# Binder substitutions against an archaeal cyclic nucleotide-binding protein

The target was a cyclic nucleotide-binding domain-containing protein from Archaea.

Target sequence: MYKVYSLKKEKRKTLDTLLADDIVGRQTIIYKDSENYGGTGEDLYVLIEGSAEIFSRIAEMKLEGLVEIKTPEVIYKQIKAEEDKAEGGMGFMFGQ

Starting binder sequence: SEEVIRKLRFLLGSIEAAAEELRRDGSFSERLADLRFRYFLQAAPRVREAGSEEAREILRRIQEILEGRLMPLPRFRELREEMREEIRRQ

Co-folded model of the target and the binder:
Amino acid sequence: MYKVYSLKKEKRKTLDTLLADDIVGRQTIIYKDSENYGGTGEDLYVLIEGSAEIFSRIAEMKLEGLVEIKTPEVIYKQIKAEEDKAEGGMGFMFGQ
Amino acid sequence: SEEVIRKLRFLLGSIEAAAEELRRDGSFSERLADLRFRYFLQAAPRVREAGSEEAREILRRIQEILEGRLMPLPRFRELREEMREEIRRQ
Repeated sequence: MYKVYSLKKEKRKTLDTLLADDIVGRQTIIYKDSENYGGTGEDLYVLIEGSAEIFSRIAEMKLEGLVEIKTPEVIYKQIKAEEDKAEGGMGFMFGQ
Repeated sequence: SEEVIRKLRFLLGSIEAAAEELRRDGSFSERLADLRFRYFLQAAPRVREAGSEEAREILRRIQEILEGRLMPLPRFRELREEMREEIRRQ
């Protein structure tokens, strides 16, 4: 299960709280400048992969400025394509 | 030992590019950082076995960049400690 959130770059404290959380911070978290993914560049796009319980926990944290993107599929596919390319390059070099 | 140095230079380049992306764009992937830590840990025993000062210098540079990016993250606490131990063994 995944979700993509939008977060204004000036709300860095919210991102730091997610990353520091003992449960959420152990999930797959990727954040990107929205300008590179069809946004304005005022936001980060924050991709989180985890179970439904992880997203319930995030909602319970009531973090300021973290807004779920309701139609994230194009953003998700673009982020994953870049991630898979970088992972493949490292796996090739290290014989994985 | 040429093989070890080639792998380390690739890993260093990947990490330097990630550092520049974060500085320029505020962008970061914890997933790719996790992979980079694990490849660092895979390489470190081979650097120790090779006895190459060039390989050790590259390994220390990689560690410096990784630690500078990931210090407060609970996800990497154990991996960070393992990395420090491997550096001490060099």

All complexes described here were modelled, and every binding outcome is a prediction drawn from them rather than a measurement.

## Trial 1: R31K

The starting binder served as the first reference. Its R31, in helix 2, lay against target T28 and formed salt bridges with E83 and E87, close to the like-charged K80. Substituting lysine was predicted to be harmful, and the variant could not be placed reliably. Since the charge was preserved, arginine's broad guanidinium group probably mattered for spanning the glutamates.

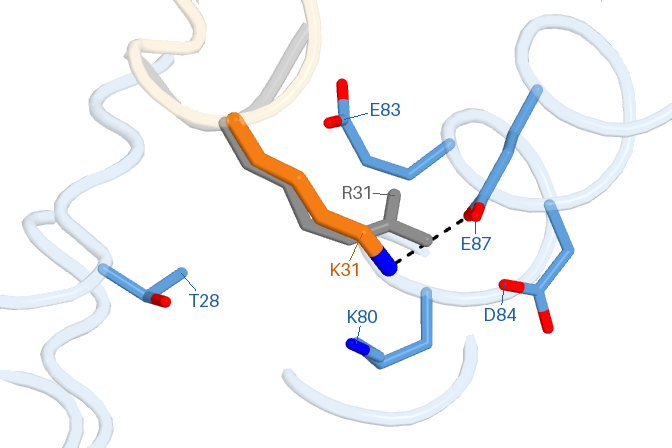
R31K near target T28, K80, E83 and E87, with the old side chain gray, the new one orange and target residues blue. Throughout, dashed lines are the polar contacts of just the one model drawn; the discussion ignores those that don't recur across predictions.

## Trial 2: F28L

Binder F28, in the loop before helix 2, rested against Y31 of a target strand and hydrogen-bonded to it through the backbone. F28L was predicted to be very harmful. No dependable complex emerged. Leucine can make the same backbone bond, so the missing aromatic ring was the likely cause.

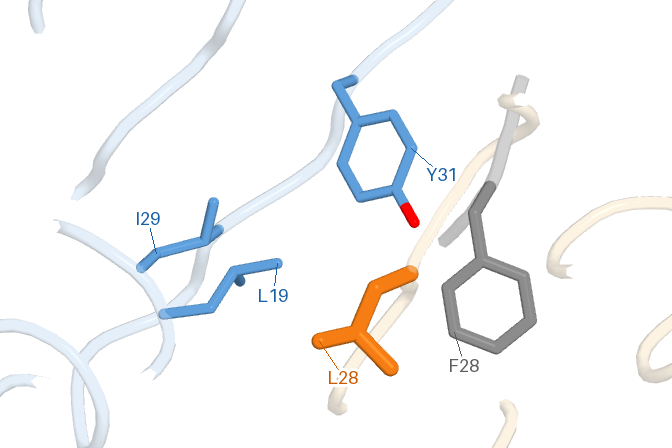
F28L with target L19, I29 and Y31.

## Trial 3: L32Y

In helix 2, binder L32 nestled against E83, A86 and E87 of a target helix. The prediction for tyrosine here was very harmful, and the binder's position became uncertain. A large, rigid ring may have fitted poorly where the helices met.

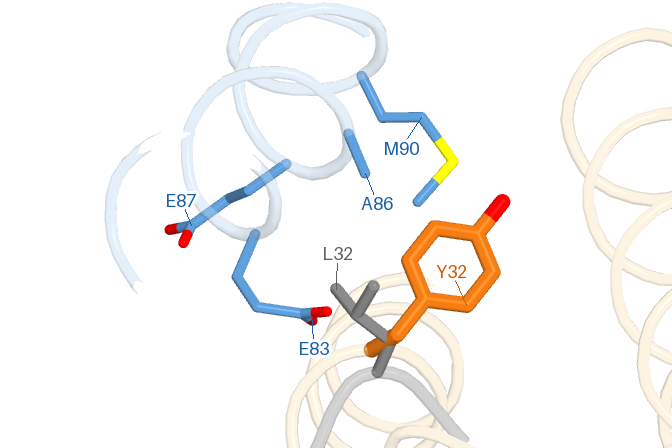
L32Y with target E83, A86, E87 and M90.

## Trial 4: F10L

F10, in the binder's first helix, covered target G89, M90 and M93. Leucine in its place was predicted to be harmful. It touched F94 instead, while binder K7 lost M93 and F94, and binder E21 lost its salt bridge to target K32. A flat ring probably filled the shallow surface over the glycine better than a smaller, branched chain.

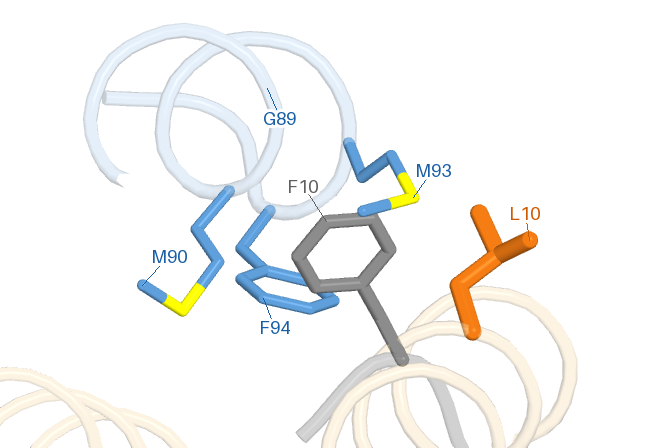
F10L with target G89, M90, M93 and F94.

## Trial 5: L32R

This substitution put arginine in place of the binder leucine that met target E83, A86 and E87. It was predicted to be very harmful, leaving no trustworthy arrangement of the chains. Despite the nearby acids, the site seemed to prefer a compact nonpolar group.

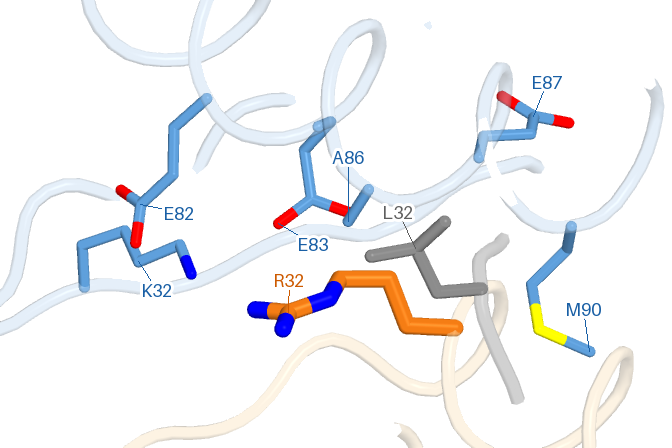
L32R with target K32, E83, A86 and E87.

## Trial 6: E21R

Binder E21, in helix 1, formed a salt bridge with target K32. Reversing its charge was predicted to be harmful. The arginine found no lasting partner, and binder R31 and R75 lost their packing against target T28 and R26, respectively. Giving up an attraction to the lysine plausibly loosened the interface.

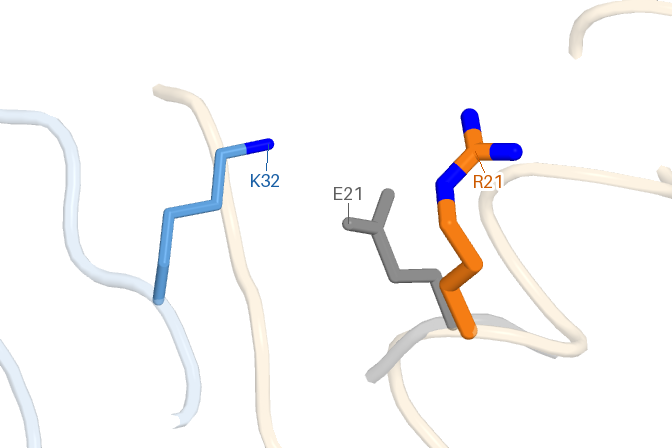
E21R with target K32.

## Trial 7: L22I

L22, in binder helix 1, only grazed target Y31. Its replacement by isoleucine was predicted to be very harmful, with no reliable placement of the binder. So slight a contact does not explain this result, although branching next to the backbone may have disturbed the binder's own helix.

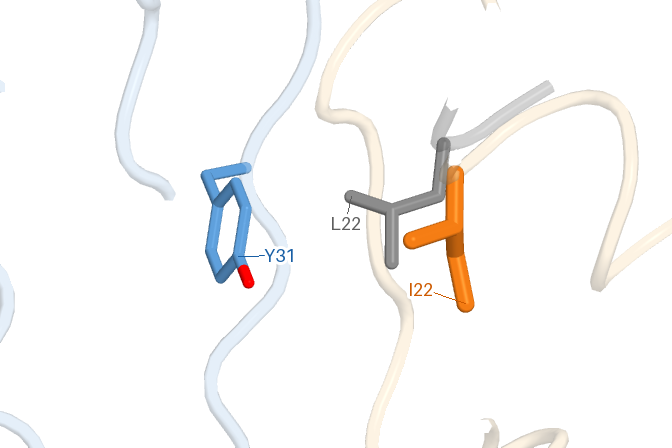
L22I with target Y31.

## Trial 8: S29A

The binder's loop residue S29 touched I30 in the target strand and hydrogen-bonded to E83 in the target helix. Alanine was predicted to be very harmful, and the modelled complex was uncertain. The substitution removed only a hydroxyl, which pointed to the E83 bond as an important link.

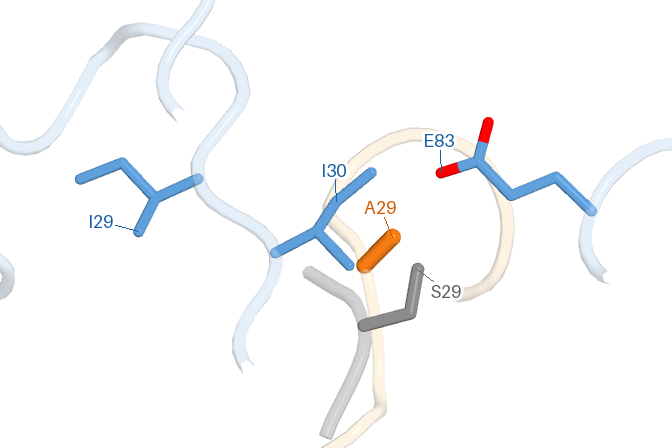
S29A with target I29, I30 and E83.

## Trial 9: R46M

R46, farther along binder helix 2, had no persistent contact with the target. R46M was predicted to be helpful and became the reference. The methionine also stayed clear of the target, while binder K7 gained a hydrogen bond to the M93 backbone and binder R31 lost contact with T28. The benefit was presumably indirect, and the contacts leave its cause unclear.

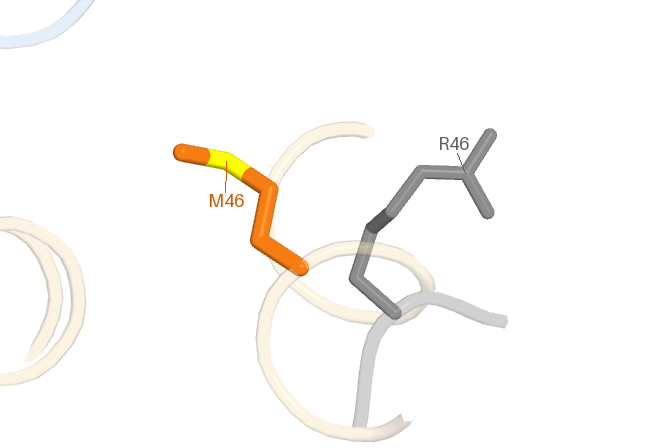
R46M, with no target residue near enough to be drawn.

## Trial 10: E30T

At the start of helix 2, binder E30 lay against target I29, and their backbones were hydrogen-bonded. Threonine was predicted to be very helpful, and it joined M46 in the reference.

T30 kept these interactions and added a hydrogen bond to the I29 backbone. Binder R31 regained T28 and binder R75 bonded to the R26 backbone, although binder K7 and D25 lost packing against M93 and D33, respectively. A short side chain with a hydroxyl probably suited the exposed strand edge better than a long, charged one.

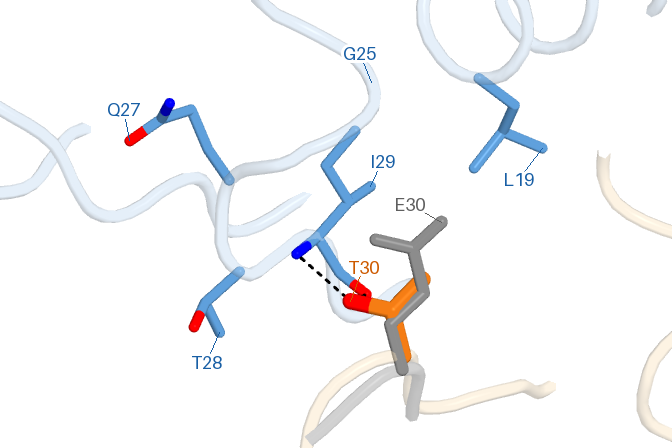
E30T with target Q27, T28 and I29.

## Trial 11: R75S

From helix 4, binder R75 lay across target G25 and R26 and hydrogen-bonded to the backbone of G25, R26 and Q27. Shortening it to serine was predicted to be very harmful. The variant had no well-defined position, probably because serine lacked the reach and hydrogen-bond donors to hold this stretch of backbone.

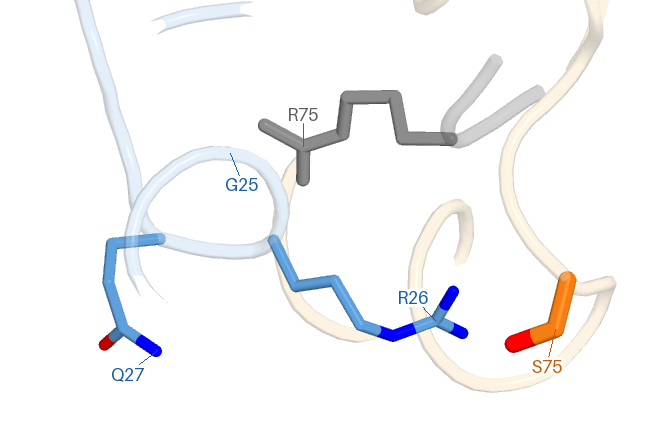
R75S, with the variant laid onto the earlier design's pose, beside target G25, R26 and Q27.

## Trial 12: S29A

Alanine was tried again in the updated reference, where binder S29 still touched target I30 and bonded to E83. Once more the substitution was predicted to be very harmful. A29 kept the I30 contact but lost the hydrogen bond. Binder R31 also lost T28 and its E83 salt bridge, and binder Q42 lost its bond to Q96. The hydroxyl thus appeared to organize interactions beyond its own.

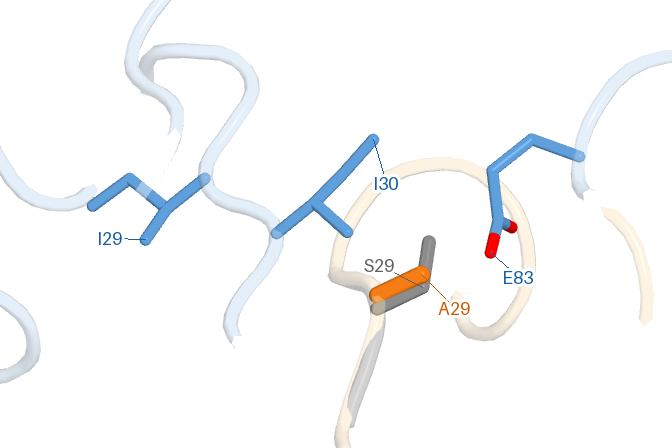
S29A in the updated reference, with target I29, I30 and E83.

## Trial 13: L32F

Phenylalanine replaced binder L32 against target E83, A86 and E87, a change predicted to be very harmful. The ring touched the same residues, and binder K7 and T30 gained contacts with M93 and the Q27 backbone, respectively. However, binder R6 lost M93 and binder R36 lost M90. As with tyrosine, extra bulk may have shifted the helices out of their preferred fit.

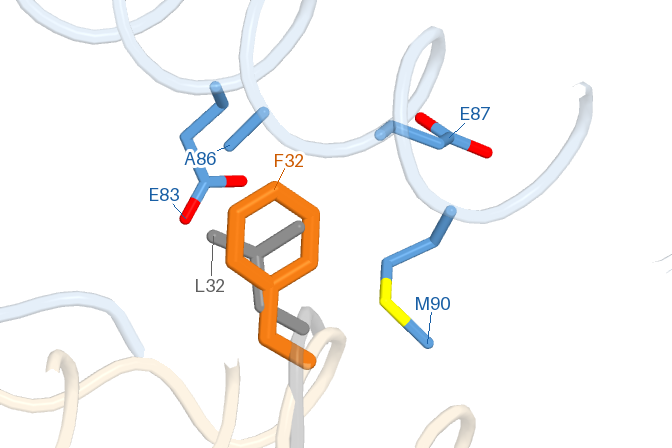
L32F with target E83, A86, E87 and M90.

## Trial 14: L32R

Arginine was retested at binder L32, which still met target E83, A86 and E87. It was predicted to be harmful, though less severely than before. The arginine touched E83 and A86 and formed a salt bridge with E83, but approached the positive target K32. Binder L11 and T30 gained contacts, while binder R31 lost T28 and R36 lost M90. Every replacement here was larger than leucine, suggesting a size limit that a salt bridge could not offset.

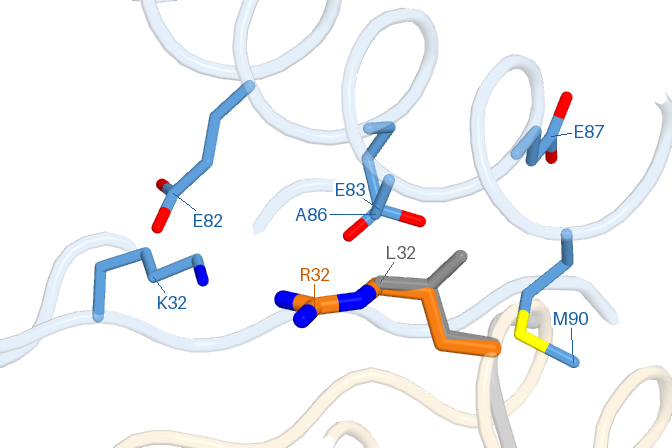
L32R in the updated reference, with target K32, E83, A86 and E87.

## Trial 15: F28Y

This substitution added a hydroxyl to binder F28, the loop residue that lay against target Y31 and paired with its backbone. Tyrosine was predicted to be helpful and was carried into the reference. It preserved both interactions, and binder K7 regained contact with M93. Set beside F28L, this supported a need for an aromatic ring, although no new hydrogen bond explained the hydroxyl's benefit.

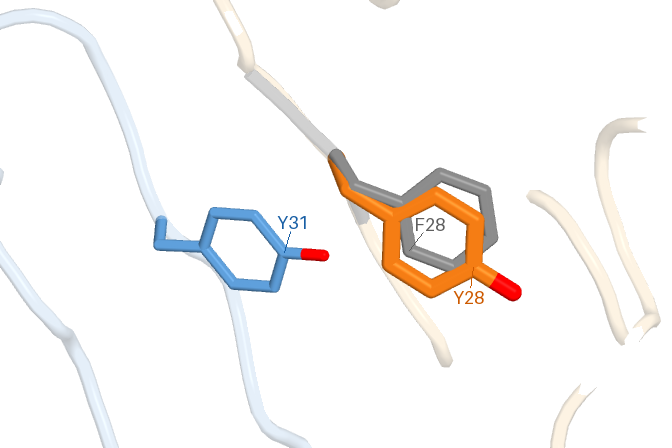
F28Y with target Y31.

## Trial 16: D25G

Binder D25, at the end of helix 1, hydrogen-bonded to target N36 but sat near the like-charged D33. Glycine was predicted to be harmless, bringing no clear gain, and was not retained. It only brushed target R12 and L44. The backbone bond to target D33 passed from binder S27 to G26, binder Q42 reached F94, and binder E21 lost its salt bridge. Relief of repulsion may have balanced the lost bonds.

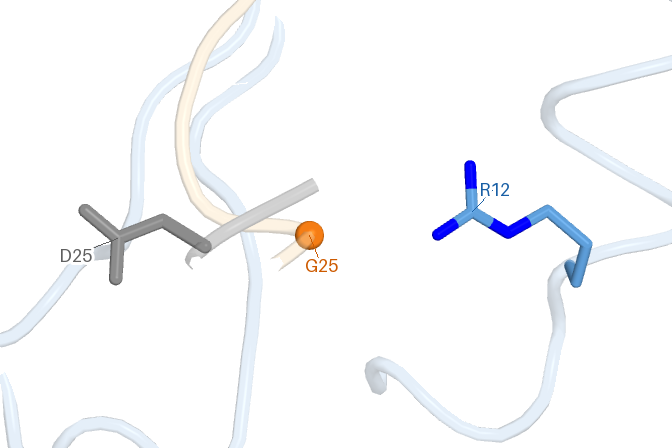
D25G, with the old binder laid onto the new pose, near target R12.

## Trial 17: F10Y

Tyrosine replaced binder F10 over target G89, M90 and M93. The change was predicted to be harmless, and the reference stood. Y10 covered the same residues, and binder A43 gained contact with F94. Given the result with leucine, the ring seemed to be what counted, with the hydroxyl merely tolerated.

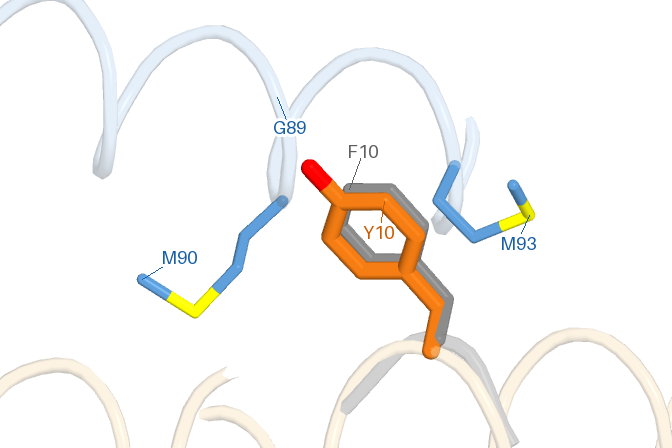
F10Y with target G89, M90 and M93.

## Trial 18: L35S

In helix 2, binder L35 rested against target E87 and M90. Serine was predicted to be harmless but no improvement, so leucine stayed. S35 hydrogen-bonded to E87, while binder R31 moved its salt bridge from E87 to D84 and settled against E83. Binder Y39 also bonded to the G91 backbone. These new interactions may have compensated for the lost nonpolar contact.

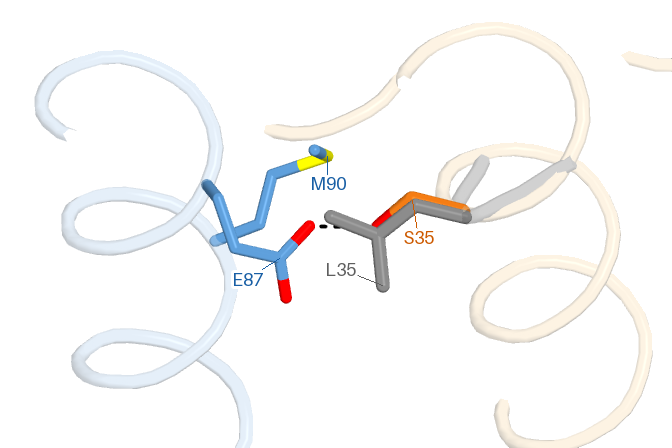
L35S with target E87 and M90.

## The final design and the target's preferences

The best design combined R46M, E30T and F28Y. It was predicted to be a large improvement on the start, with a confidently modelled interface.

Final binder sequence: SEEVIRKLRFLLGSIEAAAEELRRDGSYSTRLADLRFRYFLQAAPMVREAGSEEAREILRRIQEILEGRLMPLPRFRELREEMREEIRRQ

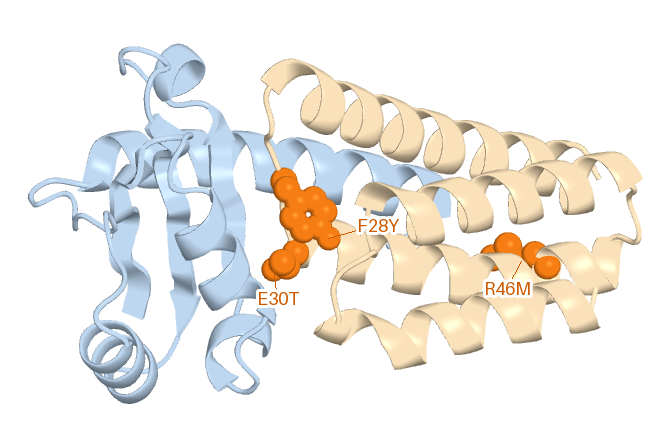
The final complex, with the target pale blue, the binder pale orange and the substituted side chains as orange spheres.

The predictions favored a binder whose residues 28 to 32 engaged both the target's strand and its adjacent helix. This called for an aromatic ring at 28, preferably tyrosine, against target Y31, serine at 29 for E83, and threonine at 30 for the I29 backbone. Arginine suited position 31, between target E83 and E87, and leucine suited 32, against A86.

Beyond this segment, the models favored an aromatic ring at binder position 10 over target G89, M90 and M93, glutamate at 21 opposite target K32, and arginine at 75 for the backbone of target G25 to Q27. Methionine at 46 was preferred without a clear contact, while positions 25 and 35 each tolerated a smaller residue.

The predictions argued against larger side chains at 32, loss of the ring at 10 or 28, removal of the hydroxyl at 29, charge reversal at 21 and a short residue at 75. Even the seemingly conservative R31K and L22I were disfavored.